Designing a minibinder against putative cold shock protein A

An exposed phenylalanine, lying with others of its kind on the target's beta strands, is the landmark of this site on a bacterial putative cold shock protein A. Loops bearing lysines and acidic residues border the aromatic patch.

Target sequence: MNIVKRILNKIVNHKYKVMKEGTVKFFNSAKGFGFIKPKDSDEDVFVHQSGLIDEIRENDSVKFTVERGEKGMNAINVKLS

Starting binder, 72 residues: MSEEELREVRKRLLADYLRIYYNLARRLLRGELFEEAARRLVRFFSEPPDDEPVDERRYERRFYRIVREVRQ

A model of the two together, with the target as the first chain:
Amino acid sequence: MNIVKRILNKIVNHKYKVMKEGTVKFFNSAKGFGFIKPKDSDEDVFVHQSGLIDEIRENDSVKFTVERGEKGMNAINVKLS
Amino acid sequence: MSEEELREVRKRLLADYLRIYYNLARRLLRGELFEEAARRLVRFFSEPPDDEPVDERRYERRFYRIVREVRQ
Repeated sequence: MNIVKRILNKIVNHKYKVMKEGTVKFFNSAKGFGFIKPKDSDEDVFVHQSGLIDEIRENDSVKFTVERGEKGMNAINVKLS
Repeated sequence: MSEEELREVRKRLLADYLRIYYNLARRLLRGELFEEAARRLVRFFSEPPDDEPVDERRYERRFYRIVREVRQ
């Protein structure tokens, strides 16, 4: 990969958040919290109801992005796949 | 602040504490020990009524008890 292509890849990846896929491990709709198990990682990601686009339940397949918030990492833009 | 607003603040704080202790458990425990601790943490933070005041000391003590118990 040449240096121009490498530079362009860095710019694109910084500008667009990486979309991830995973499975809902647990979600309590009354309390508004849960965790998603990413397909490519053993590190479960916290999800708050404010990050949901779709309603989700345990074992649903989802797409999401990970953001670093003030209180840590969480899933946002969570949609059913 | 209305009672409804206070309830929503308490719910959000509980969710934040679950996130913190869940992630701390992942750093202290591995494999099935972590999974058991995670289940117990989720259960504990799911049980309080929405009008119960936040009790940080209680959450901390429960966390360390869970970690100790799953290691036994």

All structures and outcomes here are computed estimates of the interface, and none has been tested by experiment.

At the start, the binder's first helix lies across the target's Phe33, Phe35 and Phe46, its second helix reaches Phe26 and Lys25, and a loop meets Lys31. Each candidate is made from, and compared with, the best design so far, called the parent sequence. All mutations are in the binder.

1. What does K11W, in the first helix, do to the design?

Prediction: The mutation is predicted to be strongly deleterious. Binder Lys11 rests against target Lys31 and hydrogen bonds to the backbone of Ala30. Tryptophan keeps the Lys31 contact and adds Phe33, but loses the hydrogen bond. Although binder Tyr22 gains a contact with target Phe26, Arg12 leaves target His48, Ala15 leaves Phe33, and Arg19 loses its bond to the Lys71 backbone. These scattered changes suggest that the large ring shifts the helix. The parent sequence is kept.

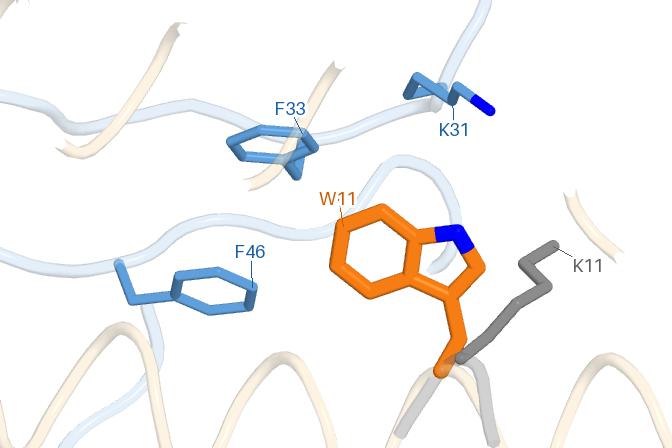
K11W near target Lys31, Phe33 and Phe46, with the old binder laid onto the new pose, the old side chain gray, the new one orange and target residues blue. Throughout, dashed lines are the polar contacts of just the one model drawn; the description keeps to bonds found in a majority of the models.

2. How does R26Q, farther along the same helix, fare?

Prediction: Predicted binding is improved. Binder Arg26 lies against target Glu43 without forming a salt bridge. Glutamine keeps that contact, also settles against Asp44 and hydrogen bonds to its backbone. An acidic loop might seem to call for a positive charge, but a shorter, neutral amide appears to fit its main chain better. R26Q joins the parent sequence.

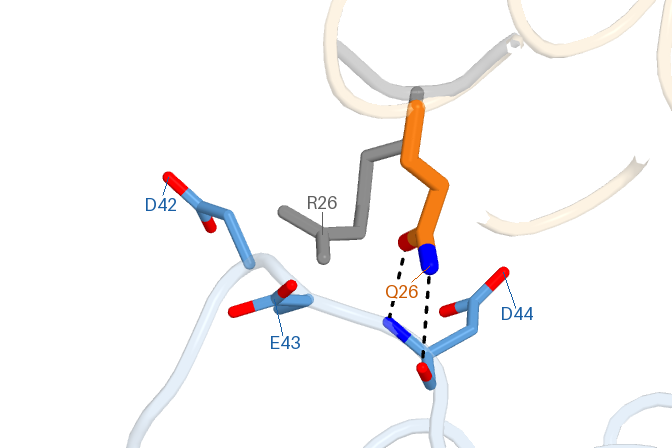
R26Q beside target Asp42, Glu43 and Asp44, with the old binder laid onto the new pose.

3. What follows from Y22L + Q26R, both in the first helix?

Prediction: Predicted binding is greatly reduced, and the binder has no dependable placement on the target. In the parent, binder Tyr22 lies against target Phe35 and Asp44 and hydrogen bonds to Lys25 and Asp44, while Gln26 engages the acidic loop. Because Q26R simply restores the starting residue, this candidate is the starting design with Leu22, which points to Y22L as the cause of the lost pose. Leucine has neither the flat ring nor the hydroxyl of tyrosine. Neither mutation is kept.

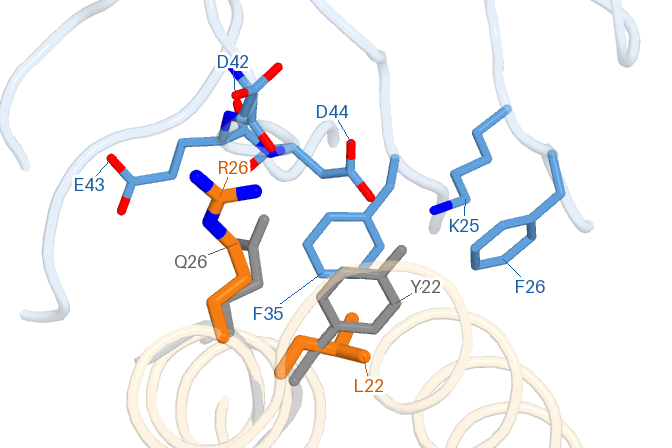
Y22L + Q26R laid onto the parent's pose, near target Lys25, Phe35, Glu43 and Asp44.

4. What is the effect of Y22V alone?

Prediction: This is predicted to be highly deleterious, with no reliable pose from which to read new contacts. Valine is probably too short to fill the space of binder Tyr22 beside target Phe35, and its side chain cannot hydrogen bond to Lys25 or Asp44. Its branching near the backbone also suits helices poorly. Tyr22 stays.

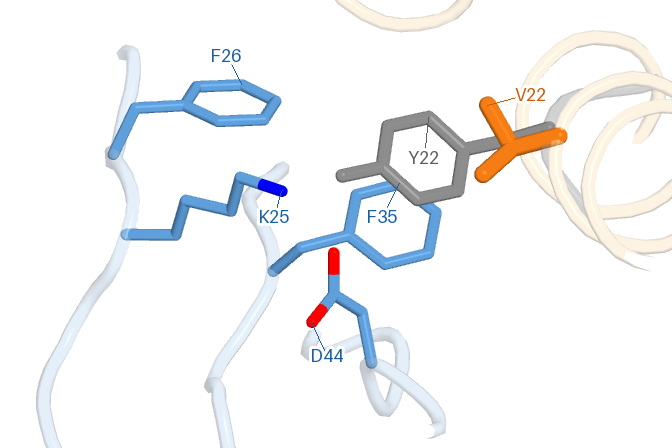
Y22V laid onto the parent's pose, with target Lys25, Phe26, Phe35 and Asp44.

5. And what of Y22G?

Prediction: Predicted binding is again sharply reduced, and the binder's position is uncertain. Glycine removes the side chain that links the target's aromatic Phe35 to its charged Lys25 and Asp44, and may loosen the helix too. Since nothing bulky is introduced, the likely problem is the absence of what tyrosine supplies. The parent sequence stands.

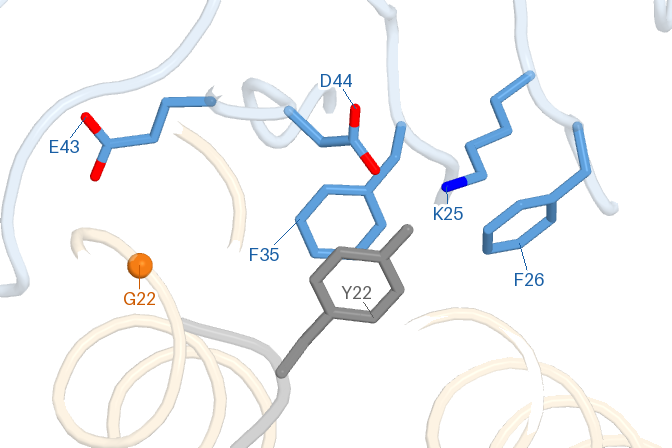
Y22G laid onto the parent's pose, facing target Lys25, Phe26, Phe35 and Asp44.

6. How does the first-helix pair A15I + L24I compare with the parent?

Prediction: The pair is predicted to be deleterious. Binder Ala15 sits on target Phe33, and isoleucine extends that contact to Phe46, while position 24 makes no consistent target contact as either residue. Binder Arg19 gains a hydrogen bond to the Met73 backbone, but Lys11 loses its bond to Ala30, Arg12 leaves His48 and Gln26 no longer rests against Asp44. Extra bulk at position 15 may push the helix out of place, though an effect of Ile24 on the fold cannot be excluded. Both are dropped.

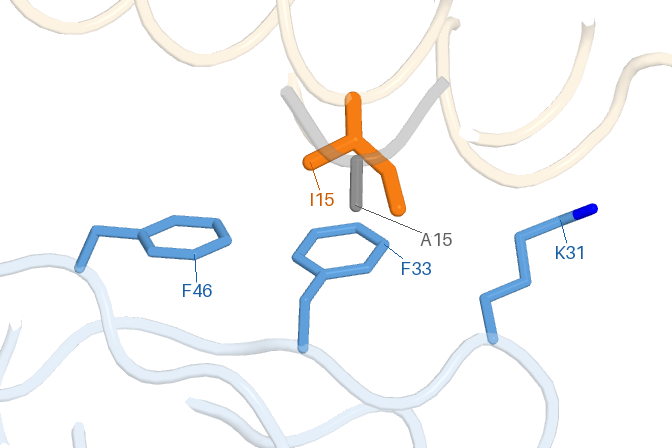
A15I with target Lys31, Phe33 and Phe46.

7. What happens with K11F?

Prediction: A large reduction in binding is predicted. Phenylalanine still touches target Lys31 but cannot replace the hydrogen bond from binder Lys11 to Ala30. The salt bridge between binder Asp50 and Lys31 also disappears. Binder Ala15 gains target Phe46, and Glu35 moves away from the like-charged Asp44, but neither change compensates. Together with K11W, this suggests that a rigid aromatic group fits poorly against this exposed target loop. Lys11 is retained.

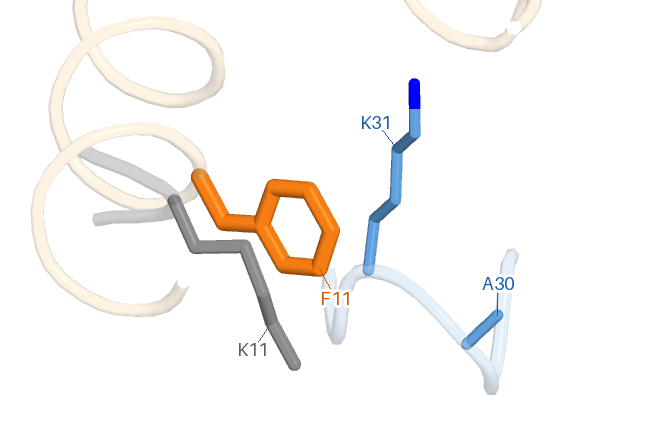
K11F next to target Ala30 and Lys31.

8. What does R19Q, in the middle of the first helix, bring?

Prediction: It is predicted to be beneficial. Binder Arg19 lies against target Phe46 and Lys71 and hydrogen bonds to Asn74. Glutamine preserves all of this and adds a hydrogen bond to the backbone of Met73. Its amide can both donate and accept hydrogen bonds, and it takes a positive charge away from the vicinity of Lys71, either of which could explain the gain. R19Q is carried forward alongside R26Q.

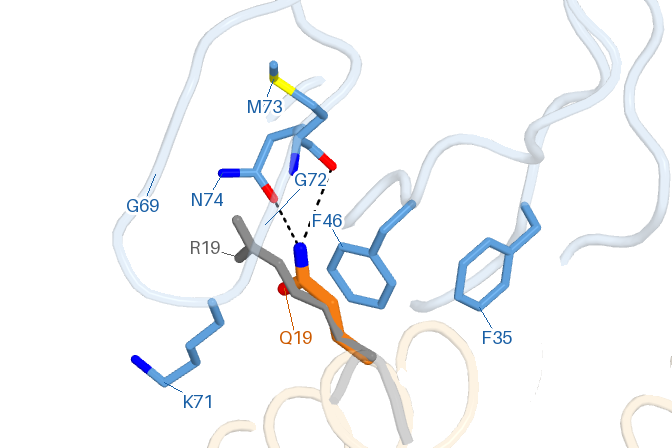
R19Q among target Phe46, Lys71, Gly72, Met73 and Asn74.

9. What comes of combining a helix mutation and a loop mutation in L18A + P48I?

Prediction: The combination improves predicted binding. Binder Leu18 touches target Phe33 and Phe35, whereas alanine touches only Phe33, and binder Val42 in the second helix now reaches Phe35. Position 48 hydrogen bonds to target Lys31 through its backbone, whether it is proline or isoleucine. The smaller residue at 18 may let the second helix close onto the aromatic patch, or replacing proline may relax the loop, so neither mutation can be credited alone. Both enter the parent sequence.

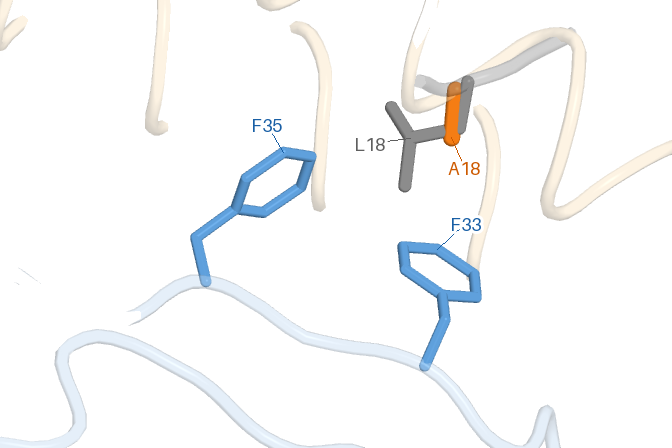
L18A above target Phe33 and Phe35.

10. How does N23V + E35A, with a mutation in each of the first two helices, perform?

Prediction: Predicted binding is reduced. Binder Asn23 hydrogen bonds to the backbone of target Lys71, a residue that valine only grazes. Binder Glu35 forms a salt bridge with target Lys25 while sitting close to the like-charged Asp44, and alanine gives up both the attraction and the repulsion. Binder Gln26 also stops resting against Asp44. The lost polar contacts plausibly outweigh the relief, but their shares cannot be separated. The candidate is set aside.

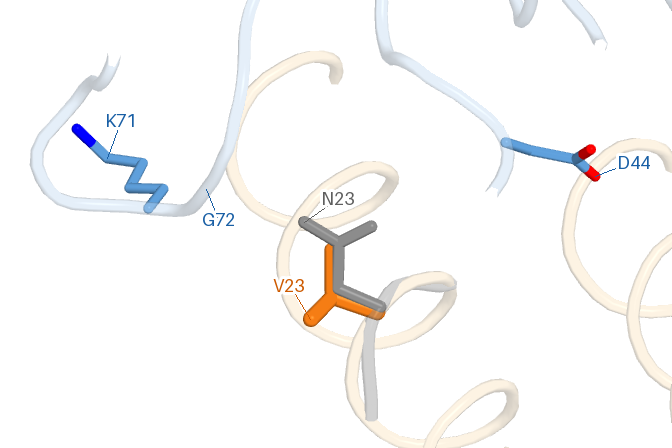
N23V near target Asp44, Lys71 and Gly72.

11. What is the result of A18Y + V42L?

Prediction: These mutations are predicted to be strongly deleterious together. Where binder Ala18 touches only target Phe33, tyrosine touches Phe26, Phe33 and Phe35. At binder position 42, leucine keeps valine's contact with Phe26 but loses Phe35. Two enlarged side chains probably compete for room over the same rings, so wider aromatic contact need not mean a better fit. Ala18 and Val42 remain.

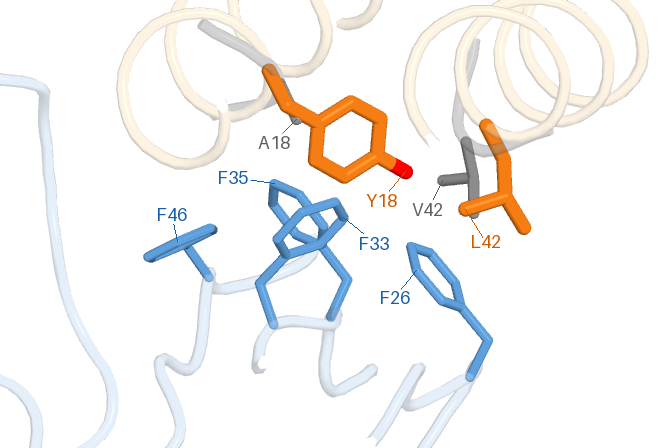
A18Y + V42L over target Phe26, Phe33, Phe35 and Phe46.

12. What does F34N do in the second helix?

Prediction: Predicted binding is heavily reduced, and no trustworthy pose emerges. Binder Phe34 only brushes target Lys25 and Asp44, so its interface contacts do not explain a loss this large. The ring may instead support the binder's own helix packing, a job for which a small polar asparagine is ill suited. The parent keeps Phe34.

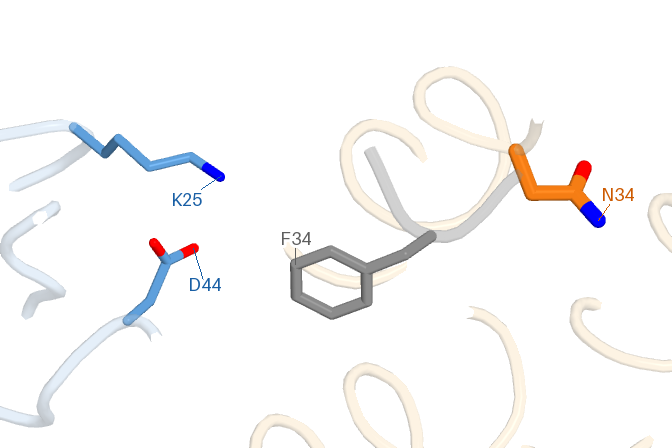
F34N laid onto the parent's pose, near target Lys25 and Asp44.

13. How does the design respond to D50S in the loop?

Prediction: The mutation is predicted to be neutral. The salt bridge from binder Asp50 to target Lys31 becomes a hydrogen bond from serine. A polar partner seems to be enough for this lysine, perhaps because water weakens charge pairing at the edge of an interface. With nothing gained, Asp50 stays.

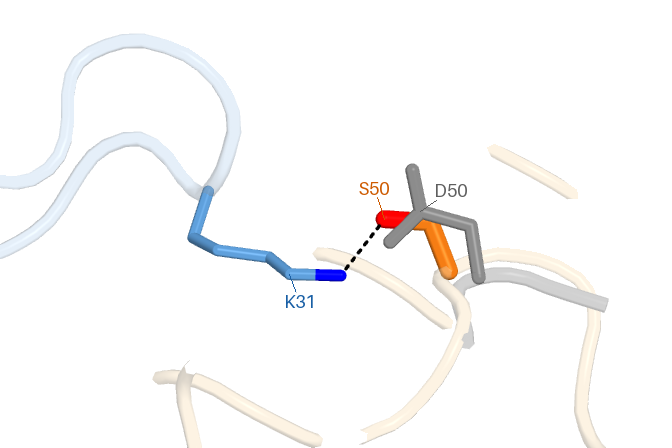
D50S beside target Lys31.

14. What about A15S, in the first helix?

Prediction: Predicted binding is essentially unchanged. Serine sits on target Phe33 just as binder Ala15 does. Taken with the candidate carrying Ile15, this hints that small size matters more here than hydrophobicity, although that candidate also had a second mutation. Ala15 is kept.

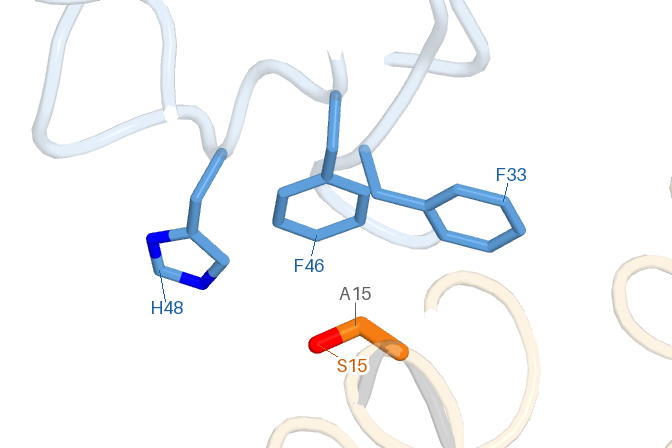
A15S with target Phe33, Phe46 and His48.

15. Where does K11R + N23S leave the design?

Prediction: The pair is predicted to be neutral. Arginine at binder position 11 stays against target Lys31 but lacks the hydrogen bond to Ala30, and serine at 23 gives up asparagine's bond to the Lys71 backbone. Both bonds therefore look dispensable. The aromatic residues at 11 probably suffer from their shape or lack of charge more than from the missing bond. Suspicion in candidate 10 likewise shifts toward E35A, although valine and serine at 23 need not behave alike. The parent sequence is unaltered.

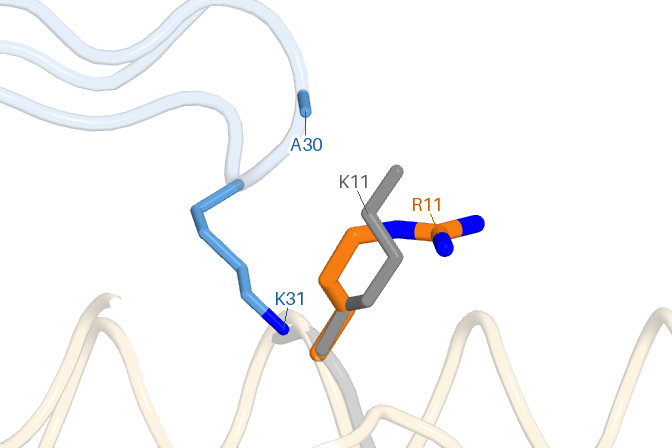
K11R next to target Ala30 and Lys31.

16. What is the effect of S46D, in the second helix?

Prediction: No real change in binding is predicted. Binder Ser46 makes only glancing contact with target Asn28, Lys31 and Phe33, while aspartate rests against Asn28 and hydrogen bonds to it. The cost of stripping water from a carboxylate may cancel the value of the new bond. The mutation is not adopted.

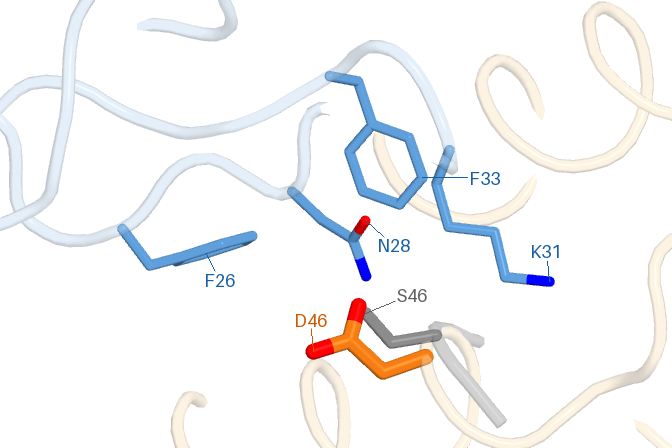
S46D near target Phe26, Asn28, Lys31 and Phe33.

17. How does D16E + E35D, lengthening one acidic side chain and shortening another, fare?

Prediction: Predicted binding is about the same. Binder position 16 lies against target Lys71 as either acid. Asp35 keeps the salt bridge to target Lys25 and no longer sits close to Asp44, and binder Ala38 gains a contact with Phe26. These apparent advantages bring no net benefit, suggesting that either acid can serve Lys25. The parent sequence is retained.

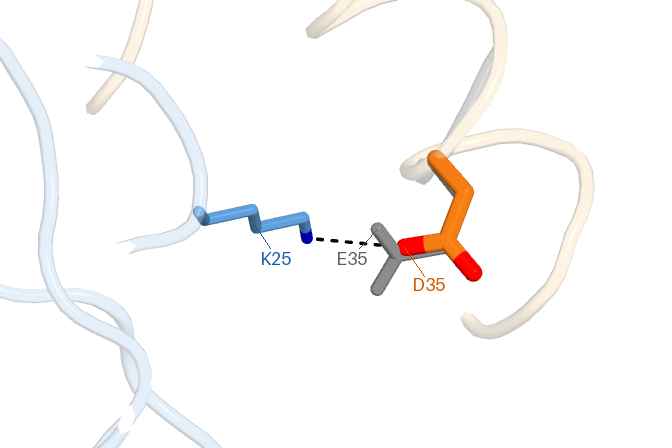
E35D with target Lys25.

18. What follows from Y22Q?

Prediction: This mutation is predicted to be severely deleterious, leaving the binder without a credible pose. In the current parent, binder Tyr22 lies against target Phe35 and Asp44 and hydrogen bonds to Asp44. Glutamine can form hydrogen bonds but has no ring. Since leucine, valine and glycine also lose the pose, the site appears to need tyrosine's shape and reach, though these candidates do not separate the ring's contribution from the hydroxyl's. Tyr22 is kept.

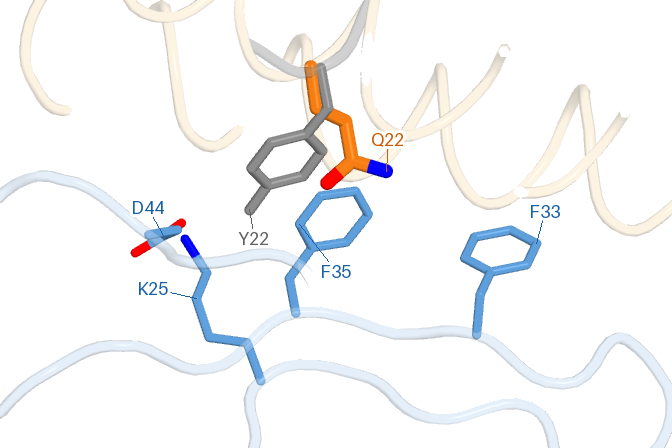
Y22Q laid onto the parent's pose, with target Lys25, Phe33, Phe35 and Asp44.

The best design overall is candidate 9, which carries L18A + R19Q + R26Q + P48I. Its predicted binding is greatly improved over the start, and its interface is modelled with confidence.

Final sequence: MSEEELREVRKRLLADYAQIYYNLAQRLLRGELFEEAARRLVRFFSEIPDDEPVDERRYERRFYRIVREVRQ

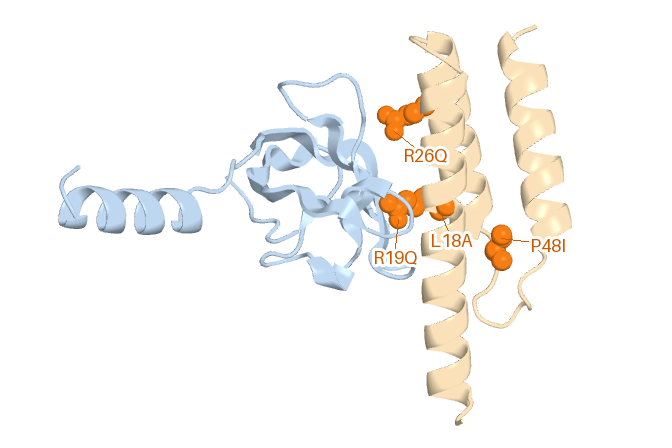
The whole final complex, with the target pale blue, the binder pale orange and the side chains that differ from the start as orange spheres.

For this target, the predictions favor a binder anchored by Tyr22, which spans the target's Phe35 and Asp44. Glutamines on either side engage the target's backbone, Gln19 at Met73 and Gln26 at Asp44, and each is preferred to arginine. Over the phenylalanine patch, the favored side chains are compact: alanine or serine at binder position 15, alanine at 18 (tested only with Ile48) and valine at 42. Around the rim, the predictions favor lysine or arginine at 11 and a polar residue at 50 for target Lys31, and probably an acid at 35 for target Lys25, while positions 16, 23 and 46 tolerate the polar replacements tried.

They disfavor leucine, valine, glycine or glutamine at 22, aromatic rings at 11, and enlarging 18 and 42 together. They also favor keeping Phe34, even though it scarcely meets the target.